A protein surface that mixes greasy side chains, exposed backbone and charged groups poses a problem of compensation: a binder has to cover the nonpolar parts while replacing the hydrogen bonds that the polar parts made with water. The site here was such a surface, on an N-acetylmuramidase domain-containing protein from Bacteroidales, and the binder was a 74-residue miniprotein. All structures were computed, and every reported effect rests on a prediction about the interface, with nothing measured.

Target sequence: MPGARSAADWDRLTEDDYREVAAELDVEVAAIKAVVDIETGRKHQGFWKKGKAIINFDLSIYRTYAPRHGVNLSKARKKYPVIFRSPDVKKYGSQQAAQYARLEAAMEIDRASALESCFWGMFQIGGFNWRKCGCESVDEFCALMNRSERDQLELFAAFCRANDLVRFIRKKDWSGFALRYNGPGYKKHRYHKKMADAYKKFAKSSGR

Starting binder: MSIKKKTVRITLSNGKTVSVLFKFDDDSPDKKVVGWELLTDDEEEFKKYRRLYQFPFFDRSLEEIMEIFSDLEE

Modelled complex:
């Protein structure tokens, strides 16, 4: 069966993954590789463990969106103070365990707003972007985020389409991409130059 | 339109301070935020907090944003 992936491959991007996503976006393989390399870092870690994407629960987003789902923040704080505190690595054993404890407590109150209030996967896409990523629900978004790094890359590709970022990747306009994705501090941190250098490296090894 | 800027120092729960430059429309009755930039020379700090650019802070007053940031975590 074409496209089947073993459980052992769930947390690794392959050359086929890059080629197929590049084709979907109509961009160079070296360009998509450069974006992934610079925006996810050397480890490209998308998962804490099998079935659980890397997450960061964000209290500021939660305070904004949870009330829109009917959550009373005062009652939530009293019942589940873990949601409203910094991640407690000592109590939970690791940063990701602490982050998941916050998410799980918030989900006891209201599942959708809890899921929307995390940044998910190797690209740290906010769950509130589920519709822009082409999903029918935040549950679908999270199921894909938790399934494989290929699915995380596909959601990133959809995110880029919805936010009009693909044209900057296609044109190799790294300053335009970094301004819109990384923000106005991109130049100080050399994101545009880092992407240009990464692109040159990947284009050379692919013969482009 | 009259765009004004204000730098805010925000202390995170671990005691570390981050500086954020806010741009706001001084002519609007609510002084709504129209942009922001994390002011840091530390690449890891920039990388950590840049994901907040996905979050739409638009249409909020500077005062509301400062309250949200006072709860911002490490």
């Amino acid at each position: 069966m074409p496209g089947a992936r073993s459980a052992a491959d769930w947390d690794r991007l392959t050359e086929d993954d890059y080629r197929e996503v590049a084709a979907e976006l109509d961009v160079e393989v070296a360009a998509i590789k450069a974006v992934v390399d610079i925006e996810t870092g050397r480890k490209h870690q998308g998962f804490w463990k099998k079935g659980k994407a890397i997450i960061n629960f964000d209290l500021s987003i939660y305070r904004t969106y949870a009330p829109r789902h009917g959550v009373n923040l005062s009652k939530a704080r009293k019942k589940y103070p873990v949601i409203f505190r910094s991640p407690d690595v000592k109590k939970y054993g690791s940063q990701q365990a602490a982050q998941y404890a916050r998410l799980e407590a918030a989900m006891e109150i209201d599942r959708a707003s809890a899921l929307e209030s995390c940044f998910w996967g190797m690209f740290q896409i906010g769950g509130f972007n589920w519709r822009k990523c082409g999903c029918e629900s935040v549950d679908e978004f999270c199921a894909l985020m938790n399934r494989s790094e290929r699915d995380q890359l596909e959601l990133f590709a959809a995110f880029c389409r919805a936010n009009d970022l693909v044209r900057f990747i296609r044109k190799k306009d790294w300053s335009g991409f970094a301004l819109r994705y990384n923000g106005p501090g991109y130049k100080k941190h050399r994101y545009h130059k880092k992407m240009a250098d990464a692109y040159k490296k990947f284009a050379k090894s692919s013969g482009r | 339109m009259s765009i004004k800027k204000k730098t805010v120092r925000i202390t995170l729960s671990n005691g570390k301070t981050v500086s954020v430059l806010f741009k706001f429309d001084d002519d609007s009755p609510d002084k709504k935020v129209v942009g922001w930039e994390l002011l840091t020379d530390d690449e890891e700090e920039f990388k950590k907090y840049r994901r907040l650019y996905q979050f739409p802070f638009f249409d909020r007053s500077l005062e509301e944003i400062m309250e949200i940031f006072s709860d911002l975590e490490e």

In the starting model, the binder's first helix lay along the target, with a strand, loops and the second helix adding contacts around it. Each design was made from the running best and compared with it.

In the variant carrying D41N, L52R, Y53R and R60L, the predicted interaction with the target was greatly weakened. On the binder, Asp41 had formed a salt bridge with target Lys188, while Leu52 and Tyr53 in the first helix had rested on target Phe119 and Asn182 to Pro184, respectively. Placing two arginines on these uncharged surfaces may have outweighed any relief from removing binder Arg60 near target Arg68. The variant could not be placed on the target with confidence, so its new contacts were unknown.

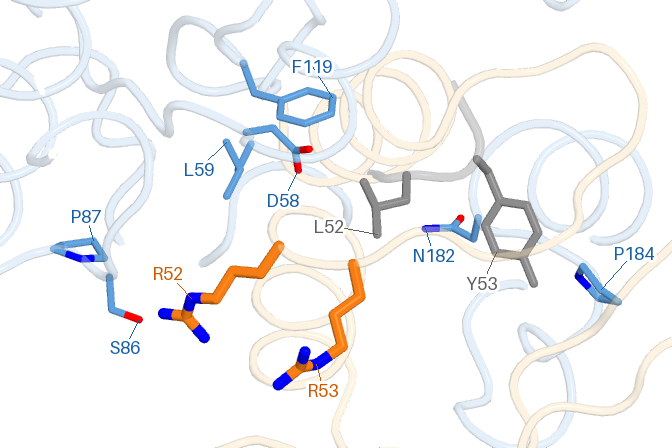
Y53R and L52R, overlaid on the earlier pose near target Phe119, Asn182 and Pro184, with old side chains gray, new ones orange and target residues blue. Here and below, any dashes link polar atoms that lie close in one sampled model; a bond that most other predictions lack is treated as absent in the text.

Computed for D41N, E43K, R51E and Q54M together was much weaker binding, with no reliable pose. Binder Gln54 had nestled among target Phe119, Ile125, Phe128 and Phe159, hydrogen bonding to Asn129 and the backbone of Gln124 and Gly126. Methionine has similar reach but lacks the amide for those bonds. E43K also turned the partner of target Lys194 into a like charge.

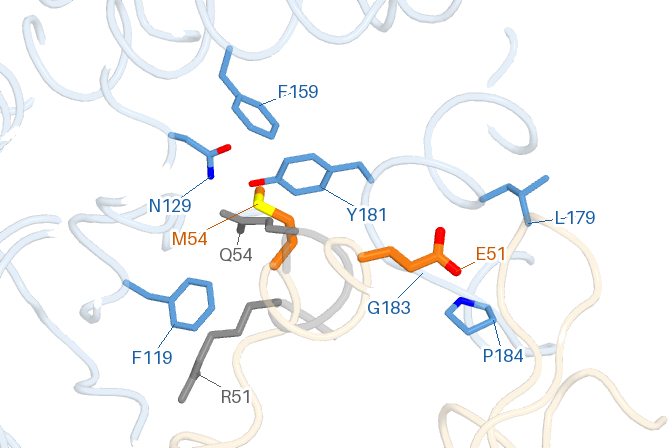
Q54M and R51E, with target Phe119, Asn129 and Phe159.

Binding was evaluated for F46A, R51I, Q54R and E74A, which were predicted to hurt it severely. Binder Phe46, in the first helix, had covered target Asn182, Gly185, His189 and Tyr191, a surface alanine is too small to span. Arginine probably also fitted poorly in the niche of Gln54, though no dependable pose emerged to show this.

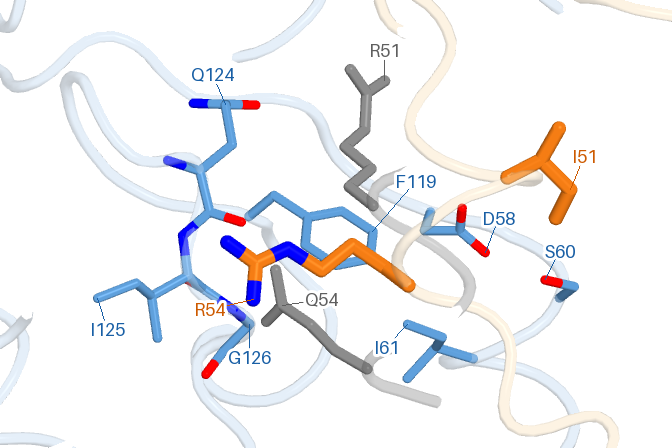
Q54R and R51I, overlaid on the earlier pose near target Phe119 and Gln124 to Gly126.

With E37R, P56F, I68F and E74F, the modelled interaction was weakened, and the binder's placement became uncertain. Binder Glu37, on a strand, had lain against target Pro184 and Gly185, and Ile68 against target Ser60; the other two positions had only grazed the target. All four replacements were larger, so crowding was a possible cause.

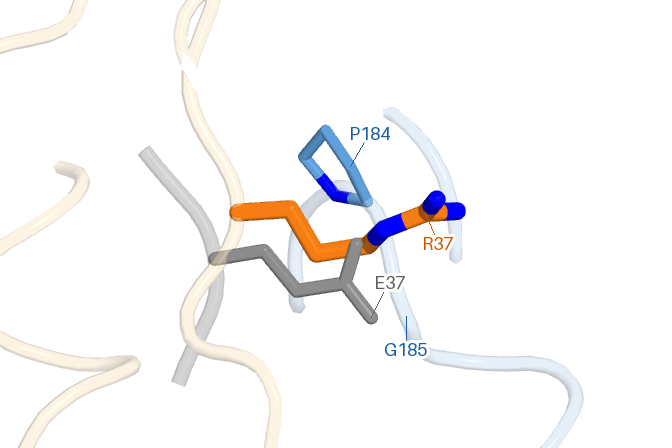
E37R, with target Pro184 and Gly185.

The calculation for E37K, E43N, F46W and R50Q gave far weaker binding and no trustworthy pose. Arg50, in the binder's first helix, had paired with target Glu39 and hydrogen bonded to its backbone and to Tyr191. Shorter, neutral glutamine cannot make that salt bridge, and tryptophan may have overfilled the neighboring space of Phe46.

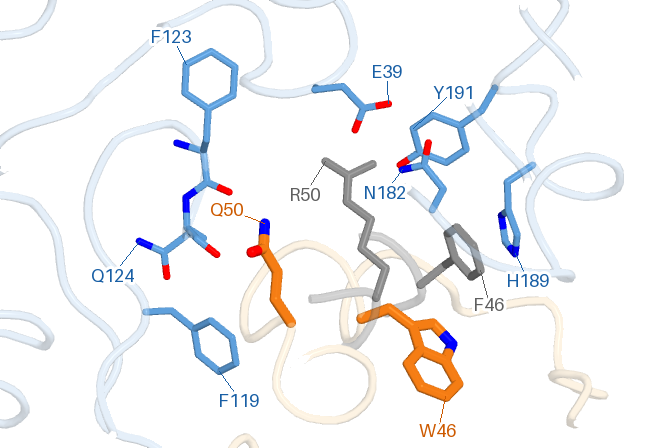
F46W and R50Q, overlaid on the earlier pose near target Glu39, Asn182, His189 and Tyr191.

Evaluation of S13E with L52D predicted serious harm to binding, without a settled pose. Binder Ser13 had merely brushed target Ser86, whereas Leu52 had leaned on target Phe119. Aspartate seemed the likelier culprit, since a short carboxylate is costly to strip of water and replaces a nonpolar contact poorly.

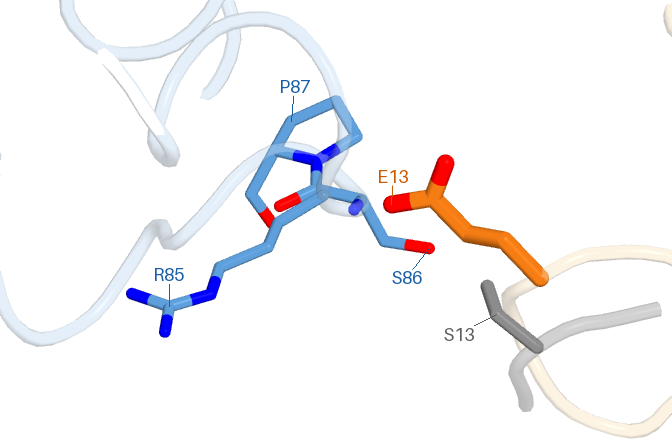
S13E, overlaid on the earlier pose beside target Arg85, Ser86 and Pro87.

In the K47L, Q54N, R60E and E73S variant, the computed interaction was sharply weakened and the pose was unresolved. Asparagine keeps the amide of binder Gln54 but is one carbon shorter, perhaps too short to reach the target backbone. E73S also removed a salt bridge to target Arg102. Any attraction between the new Glu60 and target Arg68 evidently did not compensate.

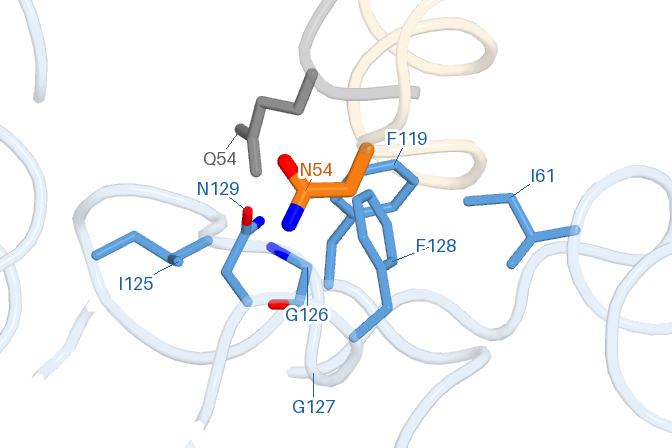
Q54N, overlaid on the earlier pose near target Phe119, Gly126, Phe128 and Asn129.

Computed for R50K with L52Y was tighter binding to the target. Binder Lys50 kept the salt bridge to target Glu39 and the packing on Tyr191, trading arginine's hydrogen bonds for one to Asn182. Where Leu52 had touched target Phe119, Tyr52 lay against Asp58 and Ile61 and hydrogen bonded to Asp58. A ring tipped with a hydroxyl plausibly suited this half greasy, half charged spot. Both substitutions were carried forward as the running best.

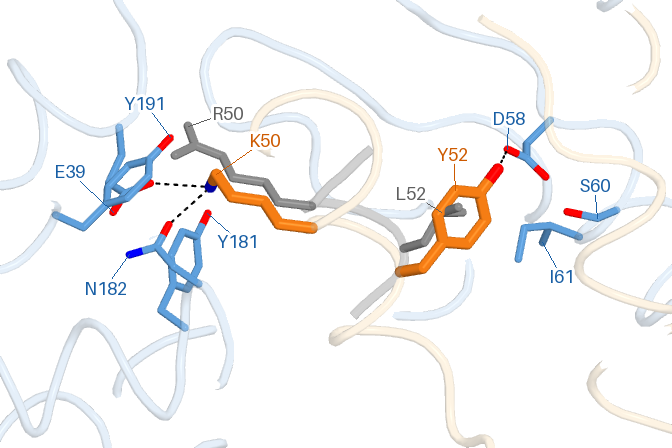
R50K and L52Y, with target Glu39, Asp58, Ile61, Asn182 and Tyr191.

Binding was next evaluated for D41E with E43Y, which were predicted to hurt it badly. Binder Asp41 and Glu43 had paired with target Lys188 and Lys194, respectively. Tyrosine gave up one charge, and glutamate kept the other but on a longer arm, possibly misplacing it. With no credible pose, neither explanation could be checked.

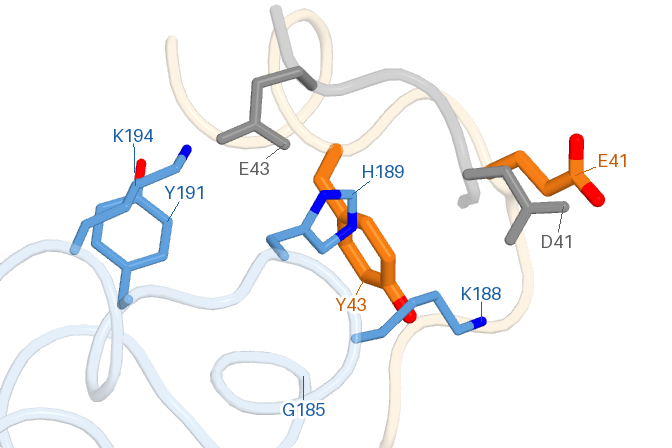
E43Y and D41E, overlaid on the earlier pose near target Lys188, His189 and Lys194.

With E43M, F46Q, K50N and E73H, the predicted interaction was greatly weakened, leaving the binding mode undefined. This set removed the binder's charged partners for target Lys194, Glu39 and Arg102, and swapped the ring of Phe46 for a polar chain. The losses may well have added up.

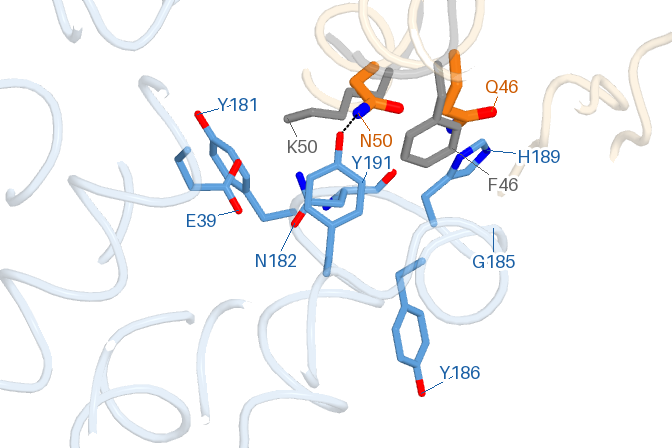
K50N and F46Q, with target Glu39, Asn182, His189 and Tyr191.

The prediction for E37W with D42L was much weaker binding, again without a firm pose. Binder Glu37 had rested on target Pro184 and Gly185, and loop residue Asp42 had scarcely reached target His189. These modest contacts did not explain so large a loss.

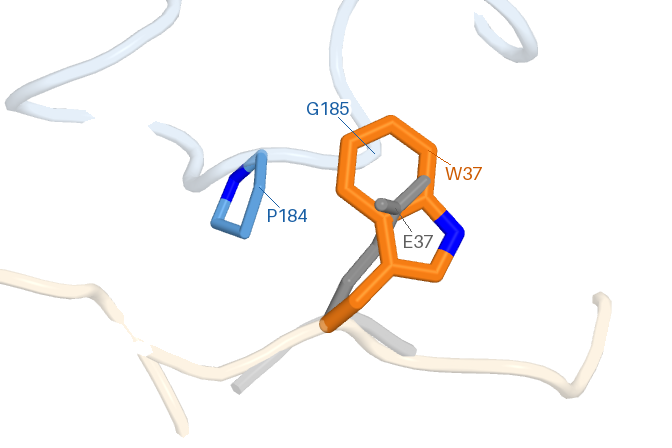
E37W, with target Pro184 and Gly185.

Binding was evaluated for E43P, K50R, P56E and I65L, which were predicted neither to help nor to hurt appreciably. Binder Pro43 lost the salt bridge to target Lys194, while Arg50 held target Glu39 and hydrogen bonded to Asn182 and Tyr191. Glu56 and Leu65 made no lasting target contact. Either long, positive side chain thus seemed acceptable at position 50, hinting that Tyr52 had supplied the earlier gain. The running best was unchanged.

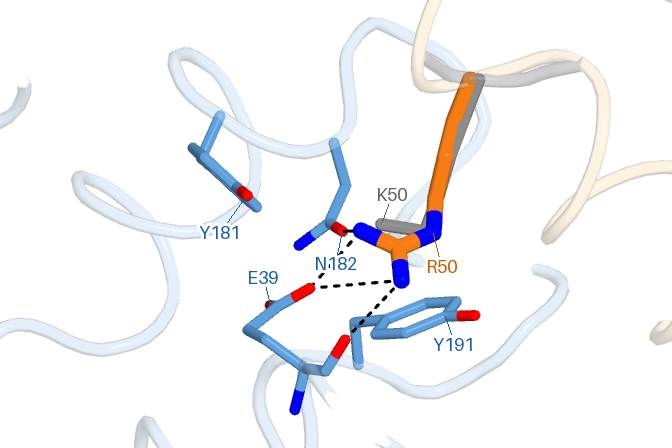
K50R, with target Glu39, Asn182 and Tyr191.

In the E43Y and F55H variant, the modelled interaction was essentially preserved. Binder Tyr43 replaced a salt bridge with packing against target His189, Tyr191 and Lys194. Loop residue His55 kept phenylalanine's contacts with target Ile61, Tyr65 and Phe128, lost Thr64 and added a hydrogen bond to Tyr65. Neither substitution was kept, but the tolerance of Tyr43 cast suspicion on D41E in their earlier pairing.

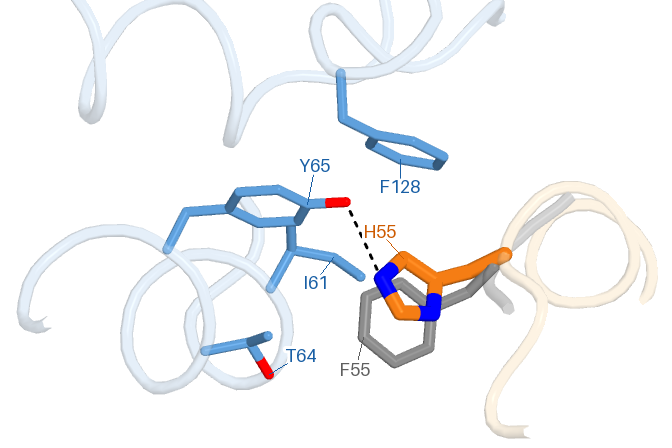
F55H, with target Ile61, Thr64, Tyr65 and Phe128.

Computed for E43D with F46L was far weaker binding, with the placement in doubt. Aspartate shortened the binder's reach toward target Lys194, and leucine removed the flat ring lying on target His189 and Tyr191. Since position 43 had accepted proline and tyrosine, losing Phe46 was the more probable cause.

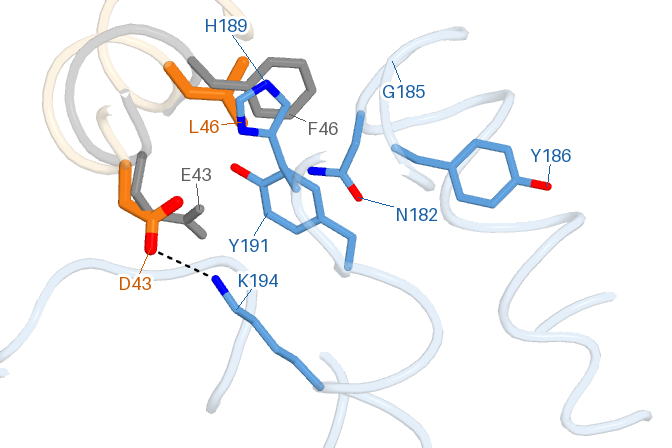
F46L and E43D, with target Asn182, His189, Tyr191 and Lys194.

Evaluation of K50L with D71L predicted a heavy loss of binding and yielded no convincing pose. Binder Lys50 had paired with target Glu39, and Asp71, in the second helix, with target Arg63. Leucines there would probably leave both target charges shielded from water without a partner.

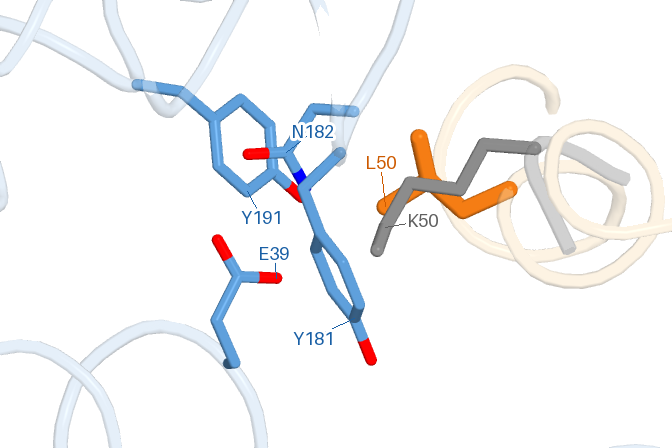
K50L, with target Glu39, Asn182 and Tyr191.

In the variant with W36F, F55L, R60F and I68L, the predicted interaction was greatly strengthened. Binder Phe60 lay on target Thr64, where Arg60 had brought a like charge near target Arg68. Leu68 settled against target Ser60 and made a backbone hydrogen bond to it, where isoleucine had made only glancing contact. Leu55 kept target Ile61 and Phe128 but released Thr64 and Tyr65, and Phe36, like tryptophan, just grazed target Pro184. Relieved repulsion and closer packing could explain the gain, although no substitution was isolated. All four were carried forward.

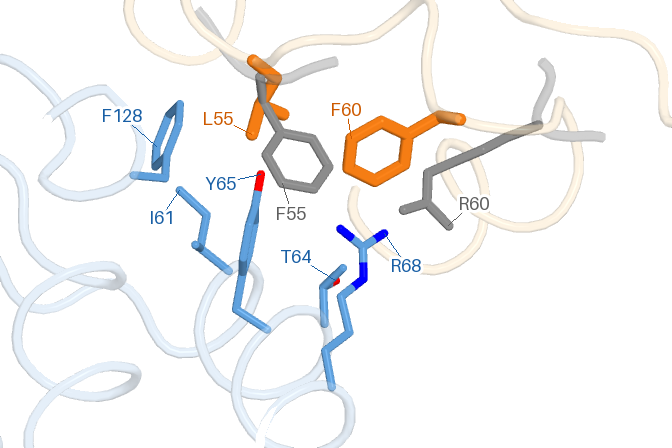
F55L and R60F, with target Ile61, Thr64, Tyr65, Arg68 and Phe128.

That design was the best overall, with a confidently modelled interface and far stronger predicted binding than the start. It carried W36F, R50K, L52Y, F55L, R60F and I68L.

Final binder: MSIKKKTVRITLSNGKTVSVLFKFDDDSPDKKVVGFELLTDDEEEFKKYKRYYQLPFFDFSLEEIMELFSDLEE

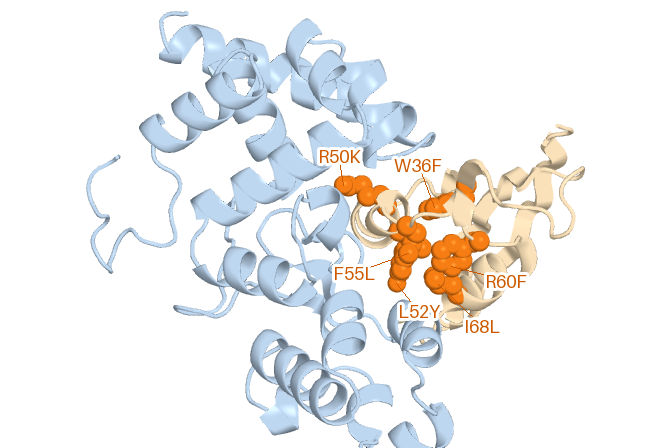
The whole final complex, with the target pale blue, the binder pale orange and side chains that differ from the start as orange spheres.

The predictions favored a binder anchored by its first helix: phenylalanine at 46 over target His189 and Tyr191, lysine or arginine at 50 for target Glu39, tyrosine at 52 for target Asp58 and Ile61, tyrosine at 53 on target Pro184, and glutamine at 54 to reach the target backbone at Gln124 and Gly126. Beyond that helix, they favored leucine at 55 and 68 together with phenylalanine at 60, while retaining acids at 41, 71 and 73 opposite target Lys188, Arg63 and Arg102. Positions 43 and 55 allowed some variety. The changes to avoid appeared to be replacing Phe46, Gln54 or Asp41, neutralizing position 50, charging 52 or 53, and enlarging Glu37, although each was seen only alongside other substitutions.